Nanobody design against an Alkanindiges superinfection exclusion protein

The target was a superinfection exclusion protein from Alkanindiges hydrocarboniclasticus, possibly a single domain of it. Its site spanned several strands, neighbouring loops and part of a helix, mixing aromatic and aliphatic side chains with many acidic ones. All structures were computer models, and every binding outcome was predicted from them rather than measured.

Target sequence: MTGSKPDNNTAINNQAGNFKNPLRVWWIPQFPMDEPFYVAVNTVEEGRLIMDTLAKYDIFQFENRIKPDYSNAGGLEEFEDGEWHEWQNEEGDTIDDLLRAEAGV

Starting nanobody: EVQLVESGGGLVQAGGSLRLSCAASGSNLRIFLSRWYRQAPGKQRELVASISKSGVPFYVDSVKGRFTISRDNAENTLYLQMNSLKPEDTAVYYCWDLIYPNRIKVYWGQGTQVTVSS

A model of the two together, with the target as the first chain:
Amino acid sequence: MTGSKPDNNTAINNQAGNFKNPLRVWWIPQFPMDEPFYVAVNTVEEGRLIMDTLAKYDIFQFENRIKPDYSNAGGLEEFEDGEWHEWQNEEGDTIDDLLRAEAGV
Amino acid sequence: EVQLVESGGGLVQAGGSLRLSCAASGSNLRIFLSRWYRQAPGKQRELVASISKSGVPFYVDSVKGRFTISRDNAENTLYLQMNSLKPEDTAVYYCWDLIYPNRIKVYWGQGTQVTVSS
Repeated sequence: MTGSKPDNNTAINNQAGNFKNPLRVWWIPQFPMDEPFYVAVNTVEEGRLIMDTLAKYDIFQFENRIKPDYSNAGGLEEFEDGEWHEWQNEEGDTIDDLLRAEAGV
Repeated sequence: EVQLVESGGGLVQAGGSLRLSCAASGSNLRIFLSRWYRQAPGKQRELVASISKSGVPFYVDSVKGRFTISRDNAENTLYLQMNSLKPEDTAVYYCWDLIYPNRIKVYWGQGTQVTVSS
């Protein structure tokens, strides 16, 4: 009876007059998967921390021969109007855009 | 509805070349990441190459210098140019795309057979 579902109670826990759309990180390691690994987060900053941590762990696994290759992708999604969408700030930047700017490109 | 259609596989002599194609059909596609995987008989499916949205490629060590991944964004078509083919490259090759428009979704092609004879 366990099926795919949004993270259970975090989506609406912060409703005391301060509506925020749920956010999640999606992450795909190089291993072939049909669906991303998801982590619910409360803020964009948490999303960035989670993505950084996952990237570091992927490198750790590769360097210690736990997996054969290193190639991954991740991003941040926002739940709005009954659907998950790519998160963007007010300027239209995705989390990838913001991370690229921080790297000095 | 998004569909991935692969072509370009076949039988080739060792040292030869093949070019695989994977066309993505659908409207308003934003392809975020593309990959080629391969699966030899009795083995697990393995990554061969990937290319990011910005065009940065990655290759596994066994194909570096011999294979080139590319994408034609105007045609939404992913390519794998395979040169200096070896018998150990024999496998079913699969394209894999990570695509919006709604939530991020994974799509697989049907697979195309590549057979390299000695």

Numbering ran sequentially along each chain, without an antibody scheme. Every mutation was in the binder, and each mutant was made from and compared with the baseline, the best design up to that point.

The first mutant combined p.Ser54Asp in CDR2 with p.Val106Ile in CDR3. The starting design had no reliable pose, so neither old residue had assignable contacts. Predicted affinity rose, and the mutant became the baseline. Ile106 packed against the target's Ile28, Asp34 and Glu35, while Asp54 found no steady partner. The added hydrophobic bulk may have helped, though the pair could not settle that.

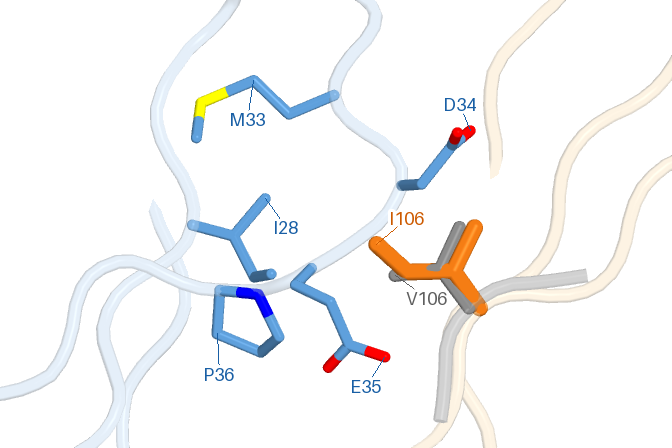
Binder p.Val106Ile near target Ile28, Asp34 and Glu35, with the old side chain gray, the new one orange and target residues blue. Each close-up shows one of several predicted models, with close polar atoms joined by dashes; the text goes by what most predictions agree on, which may be fewer bonds.

In CDR2, p.Phe58Ile replaced a ring that lay against the target's Asp69. Predicted affinity was essentially unchanged, and the baseline stayed. Ile58 only grazed target Tyr70 and Ser71, suggesting that the ring had contributed little.

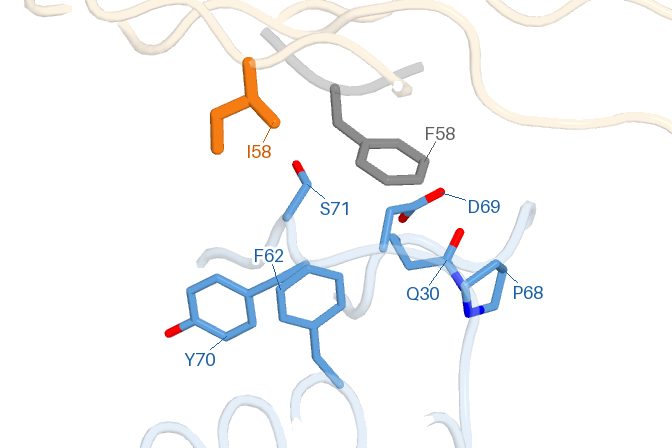
Binder p.Phe58Ile beside target Asp69, Tyr70 and Ser71.

Next came p.Leu33Ile in CDR1 with p.Ile104Ser in CDR3. Leu33 had brushed the target's Ser71 and Ala73, while Ile104 had packed on Trp26 and hydrogen-bonded through its backbone to Glu77. The mutant underperformed badly in silico and had no dependable pose. A small polar serine would cover Trp26 poorly, but either mutation could have been responsible.

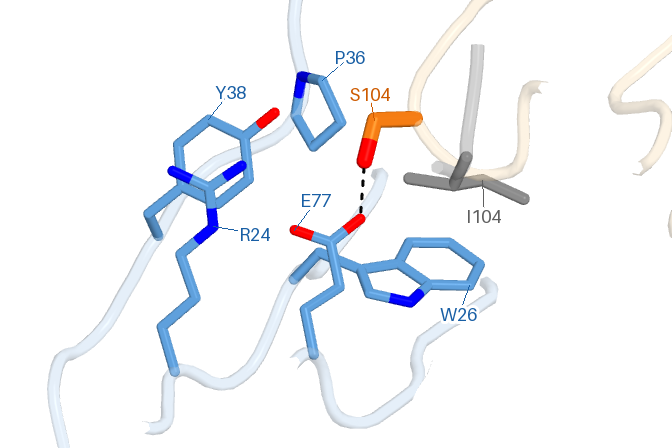
Binder p.Ile104Ser near target Trp26 and Glu77.

The mutation p.Leu33Met changed the same lightly engaged leucine by itself. Predicted affinity increased, and Met33 was carried forward. It packed on the target's Ala73, probably because its longer, unbranched chain reached further. The gain came despite a lost hydrogen bond from binder Arg35 to the backbone of target Gln30.

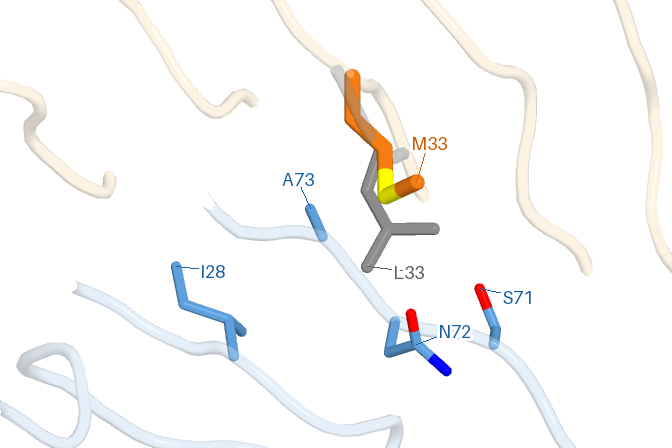
Binder p.Leu33Met near target Ser71 and Ala73.

Another mutant paired p.Phe58Met with p.Tyr100Asn in CDR3. In this baseline Phe58 rested on the target's Asp69 and Tyr70, and Tyr100 on Glu86. Predicted affinity fell sharply, and the model could not place the binder with confidence. Since position 58 had already tolerated losing its ring, the tyrosine was the likelier loss.

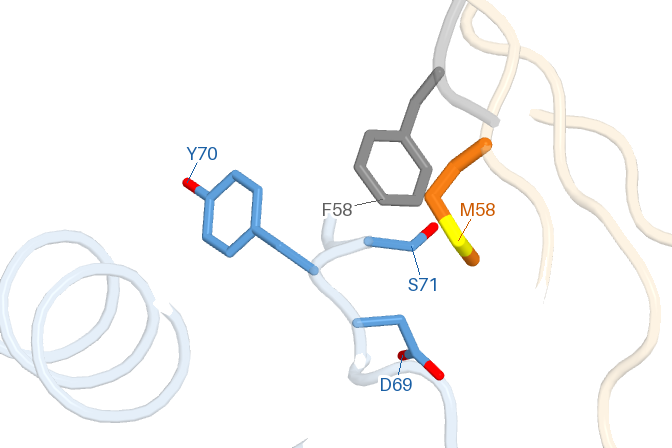
Binder p.Phe58Met beside target Asp69, Tyr70 and Ser71.

Two CDR2 mutations followed, p.Ser50Asp and p.Asp54Trp. Ser50 had hydrogen-bonded to the target's Ser71, and Asp54 had by now formed a salt bridge with Arg100 in the target's helix. This mutant outperformed the baseline in silico and replaced it. Asp50 kept the bond to Ser71, while Trp54 packed on target Asp96 and Arg100. A broad indole against arginine may have been worth more than an exposed salt bridge, although neither mutation was tested alone.

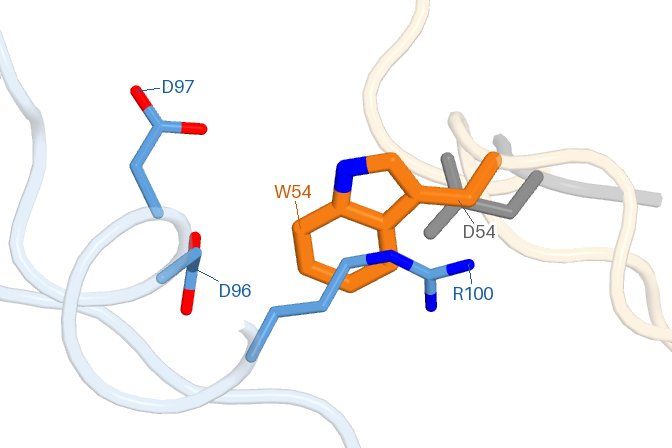
Binder p.Asp54Trp near target Asp96 and Arg100.

With p.Tyr100Arg, the binder exchanged a tyrosine that hydrogen-bonded to the target's Trp26 and Glu77 and packed on Glu86. Predicted affinity decreased steeply, and no convincing pose remained. Positive charge might seem to suit those glutamates, but the position apparently needed a rigid ring with a well-placed hydroxyl.

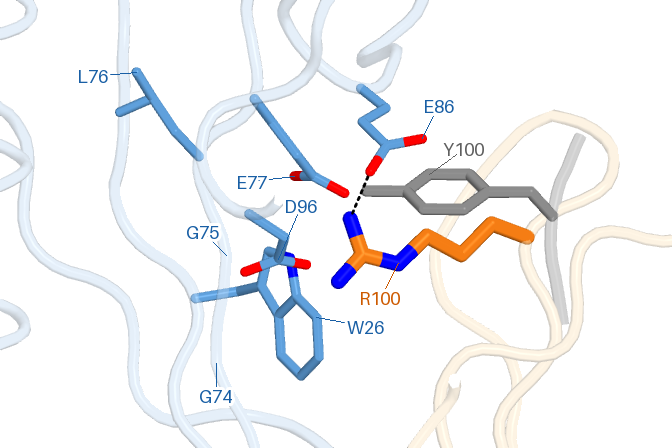
Binder p.Tyr100Arg among target Trp26, Glu77 and Glu86.

The combination of p.Phe58Tyr and p.Trp96Leu altered two aromatics. Phe58 had lain against the target's Tyr70 and Ser71, and Trp96, in CDR3, against Ile28. The mutant underperformed heavily in silico, with no trustworthy pose. Shrinking the tryptophan may have uncovered Ile28, though the added hydroxyl could not be ruled out.

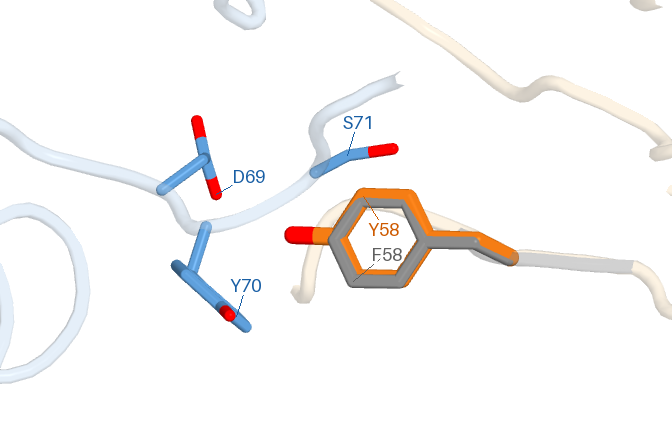
Binder p.Phe58Tyr, laid onto the earlier design's pose, beside target Asp69, Tyr70 and Ser71.

The isomer swap p.Ile104Leu changed the residue that packed on the target's Trp26 and made a backbone bond to Glu77. Predicted affinity fell. Leu104 touched both residues, but that bond was gone, as was the one from binder Tyr100 to Trp26, and CDR1 contacts shifted. Isoleucine's β-branch probably held this stretch of backbone in a better shape.

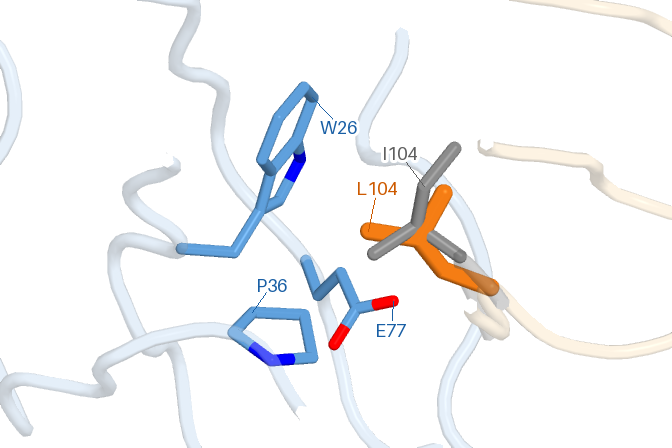
Binder p.Ile104Leu near target Trp26 and Glu77.

In CDR3, p.Tyr100Ile was joined by p.Asn102Arg. Tyr100 had engaged the target's Trp26, Glu77 and Glu86, whereas Asn102 had only skimmed Glu77 and the stretch from Glu83 to Glu86. A large decrease in predicted affinity followed, and the pose became uncertain. This fitted the other tyrosine replacements and said little about Arg102.

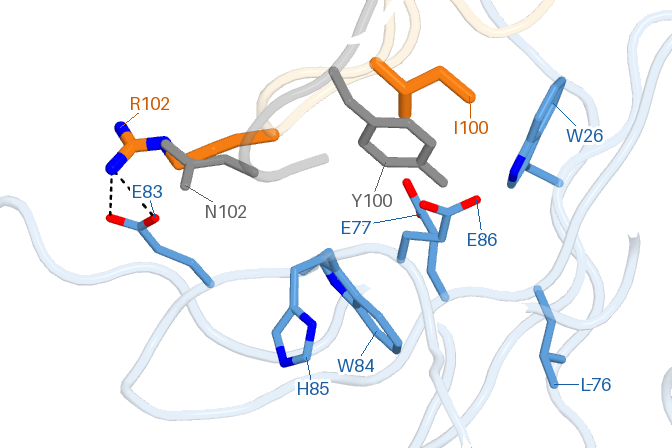
Binder p.Tyr100Ile and p.Asn102Arg near target Trp26, Glu77 and Glu83 to Glu86.

One mutant carried p.Met33Ile and p.Arg103Lys. Met33 had packed on the target's Ala73. Arg103, in CDR3, had made a salt bridge with Glu35, a hydrogen bond to Tyr38 and a backbone-to-backbone bond with Trp84. Predicted affinity fell a long way. Ile33 hardly reached Ser71 and Ala73, and Lys103 merely packed on Trp84. Lysine kept the charge but seemingly could not mimic the branched guanidinium group, though both mutations gave up contacts.

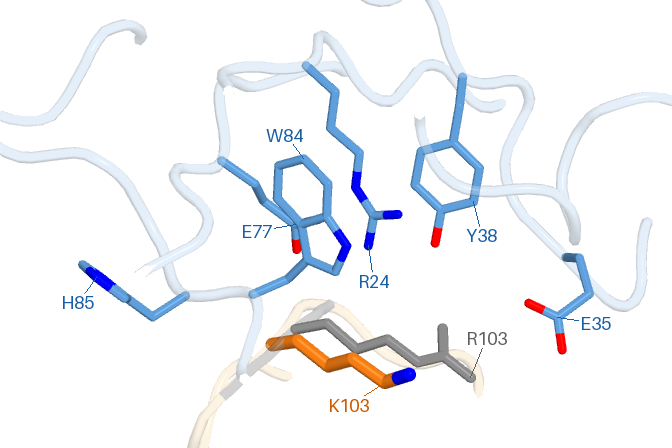
Binder p.Arg103Lys near target Glu35, Tyr38 and Trp84.

The CDR3 mutation p.Leu98Ile reshaped a side chain sitting on the target's Trp26 and Ile28. It underperformed in silico. Ile98 kept both partners, and binder Leu47 lost touch with target Gln30, so the contacts offered no clear explanation.

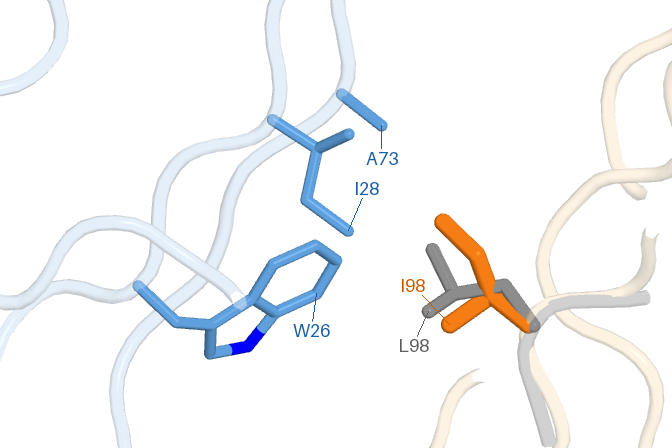
Binder p.Leu98Ile against target Trp26 and Ile28.

The reversion p.Ile106Val removed one methyl group from the residue spanning the target's Ile28, Asp34 and Glu35. Predicted affinity decreased greatly. Val106 reached only Asp34, and a new hydrogen bond from binder Asn102 to target Glu83 did not compensate. This isolated position 106 and supported its role in the first gain.

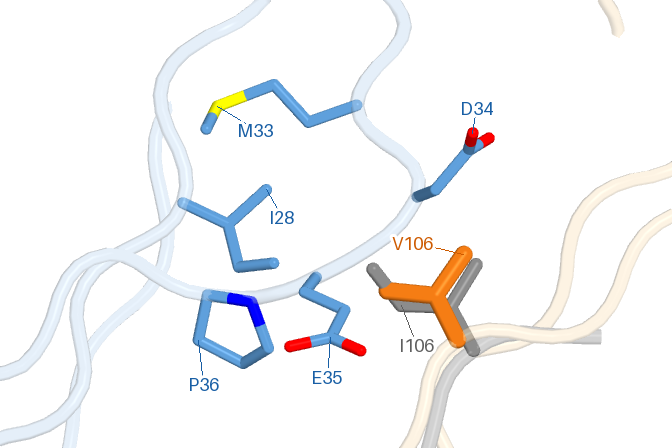
Binder p.Ile106Val near target Ile28, Asp34 and Glu35.

Taken alone, p.Arg103Leu replaced the arginine bonded to the target's Glu35, Tyr38 and Trp84. The mutant underperformed by a wide margin in silico. Leu103 made only glancing contact with Tyr38, Glu77 and Trp84, and binder Tyr100 lost its bond to Trp26. The arginine's polar network appeared to steady the surrounding loop.

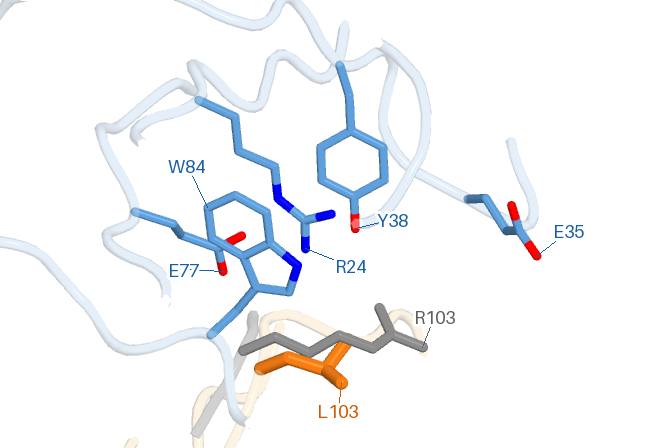
Binder p.Arg103Leu near target Glu35, Tyr38, Glu77 and Trp84.

The mutation p.Phe58Asn put a small amide in place of the ring on the target's Tyr70 and Ser71. Predicted affinity rose, making this the baseline. Asn58 hydrogen-bonded to the backbone of Tyr70, and new bonds linked binder Arg35 to the backbone of target Ile28 and binder Asn102 to target Glu83. This loop edge seemed to reward a polar partner more than hydrophobic bulk.

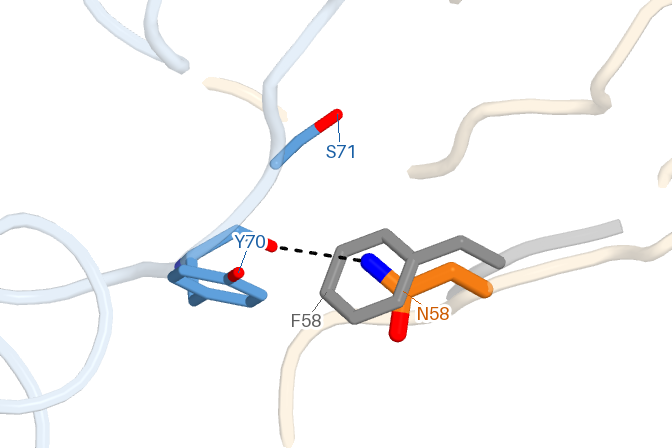
Binder p.Phe58Asn beside target Tyr70 and Ser71.

On that baseline, p.Leu98Ile and p.Ile104Leu were combined. Both old residues had packed on the target's Trp26, with Leu98 also touching Ile28 and Ile104 bonding to Glu77. Predicted affinity fell substantially. The hydrophobic contacts persisted, but the Glu77 bond disappeared, along with binder bonds from Arg35 to Ile28, Asn58 to Tyr70 and Tyr100 to Trp26. Each swap had been unfavorable alone, and together they probably disturbed how the binder sat.

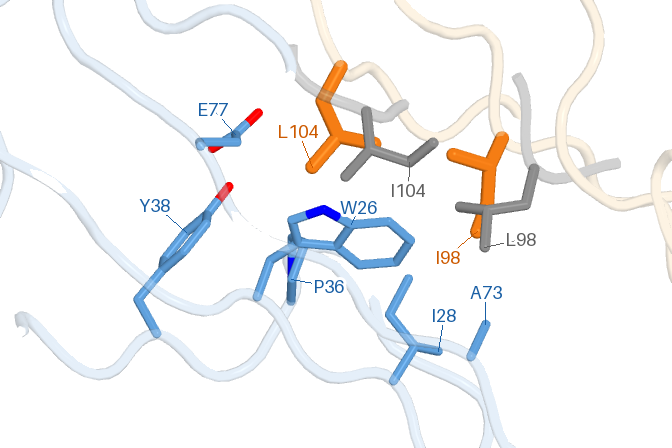
Binder p.Leu98Ile and p.Ile104Leu near target Trp26, Ile28 and Glu77.

The best design carried p.Leu33Met, p.Ser50Asp, p.Ser54Trp, p.Phe58Asn and p.Val106Ile relative to the start. It far outperformed the starting nanobody in silico, with an interface modelled at moderate confidence.

Final nanobody: EVQLVESGGGLVQAGGSLRLSCAASGSNLRIFMSRWYRQAPGKQRELVADISKWGVPNYVDSVKGRFTISRDNAENTLYLQMNSLKPEDTAVYYCWDLIYPNRIKIYWGQGTQVTVSS

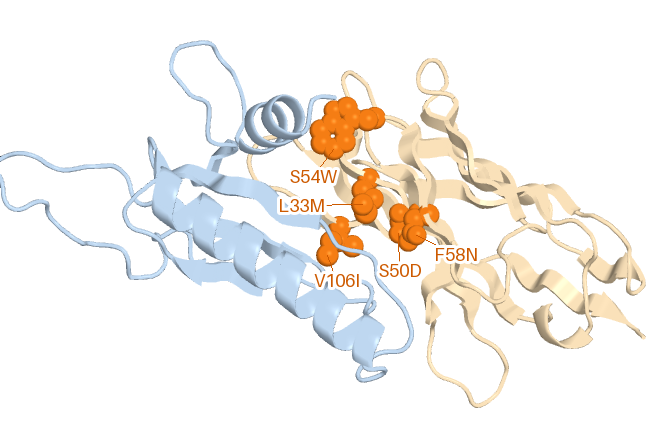
The final complex, with the target pale blue, the binder pale orange and side chains that differ from the start as orange spheres.

Overall, the predictions favored a CDR3 that covered the target's Trp26 and Ile28 with precisely shaped hydrophobic residues: binder Leu98, Ile104, Ile106 and probably Trp96. Beside them, they favored Tyr100 bonding to target Trp26 and Glu77, and Arg103 bridging target Glu35, Tyr38 and Trp84. Around that core, they preferred a flexible Met33 reaching target Ala73, a small polar Asn58 at the Tyr70 backbone and, less certainly, Trp54 against the helix together with Asp50 at Ser71. The changes to avoid were replacing Tyr100 or Arg103, shortening Ile106, and treating leucine and isoleucine as interchangeable over Trp26.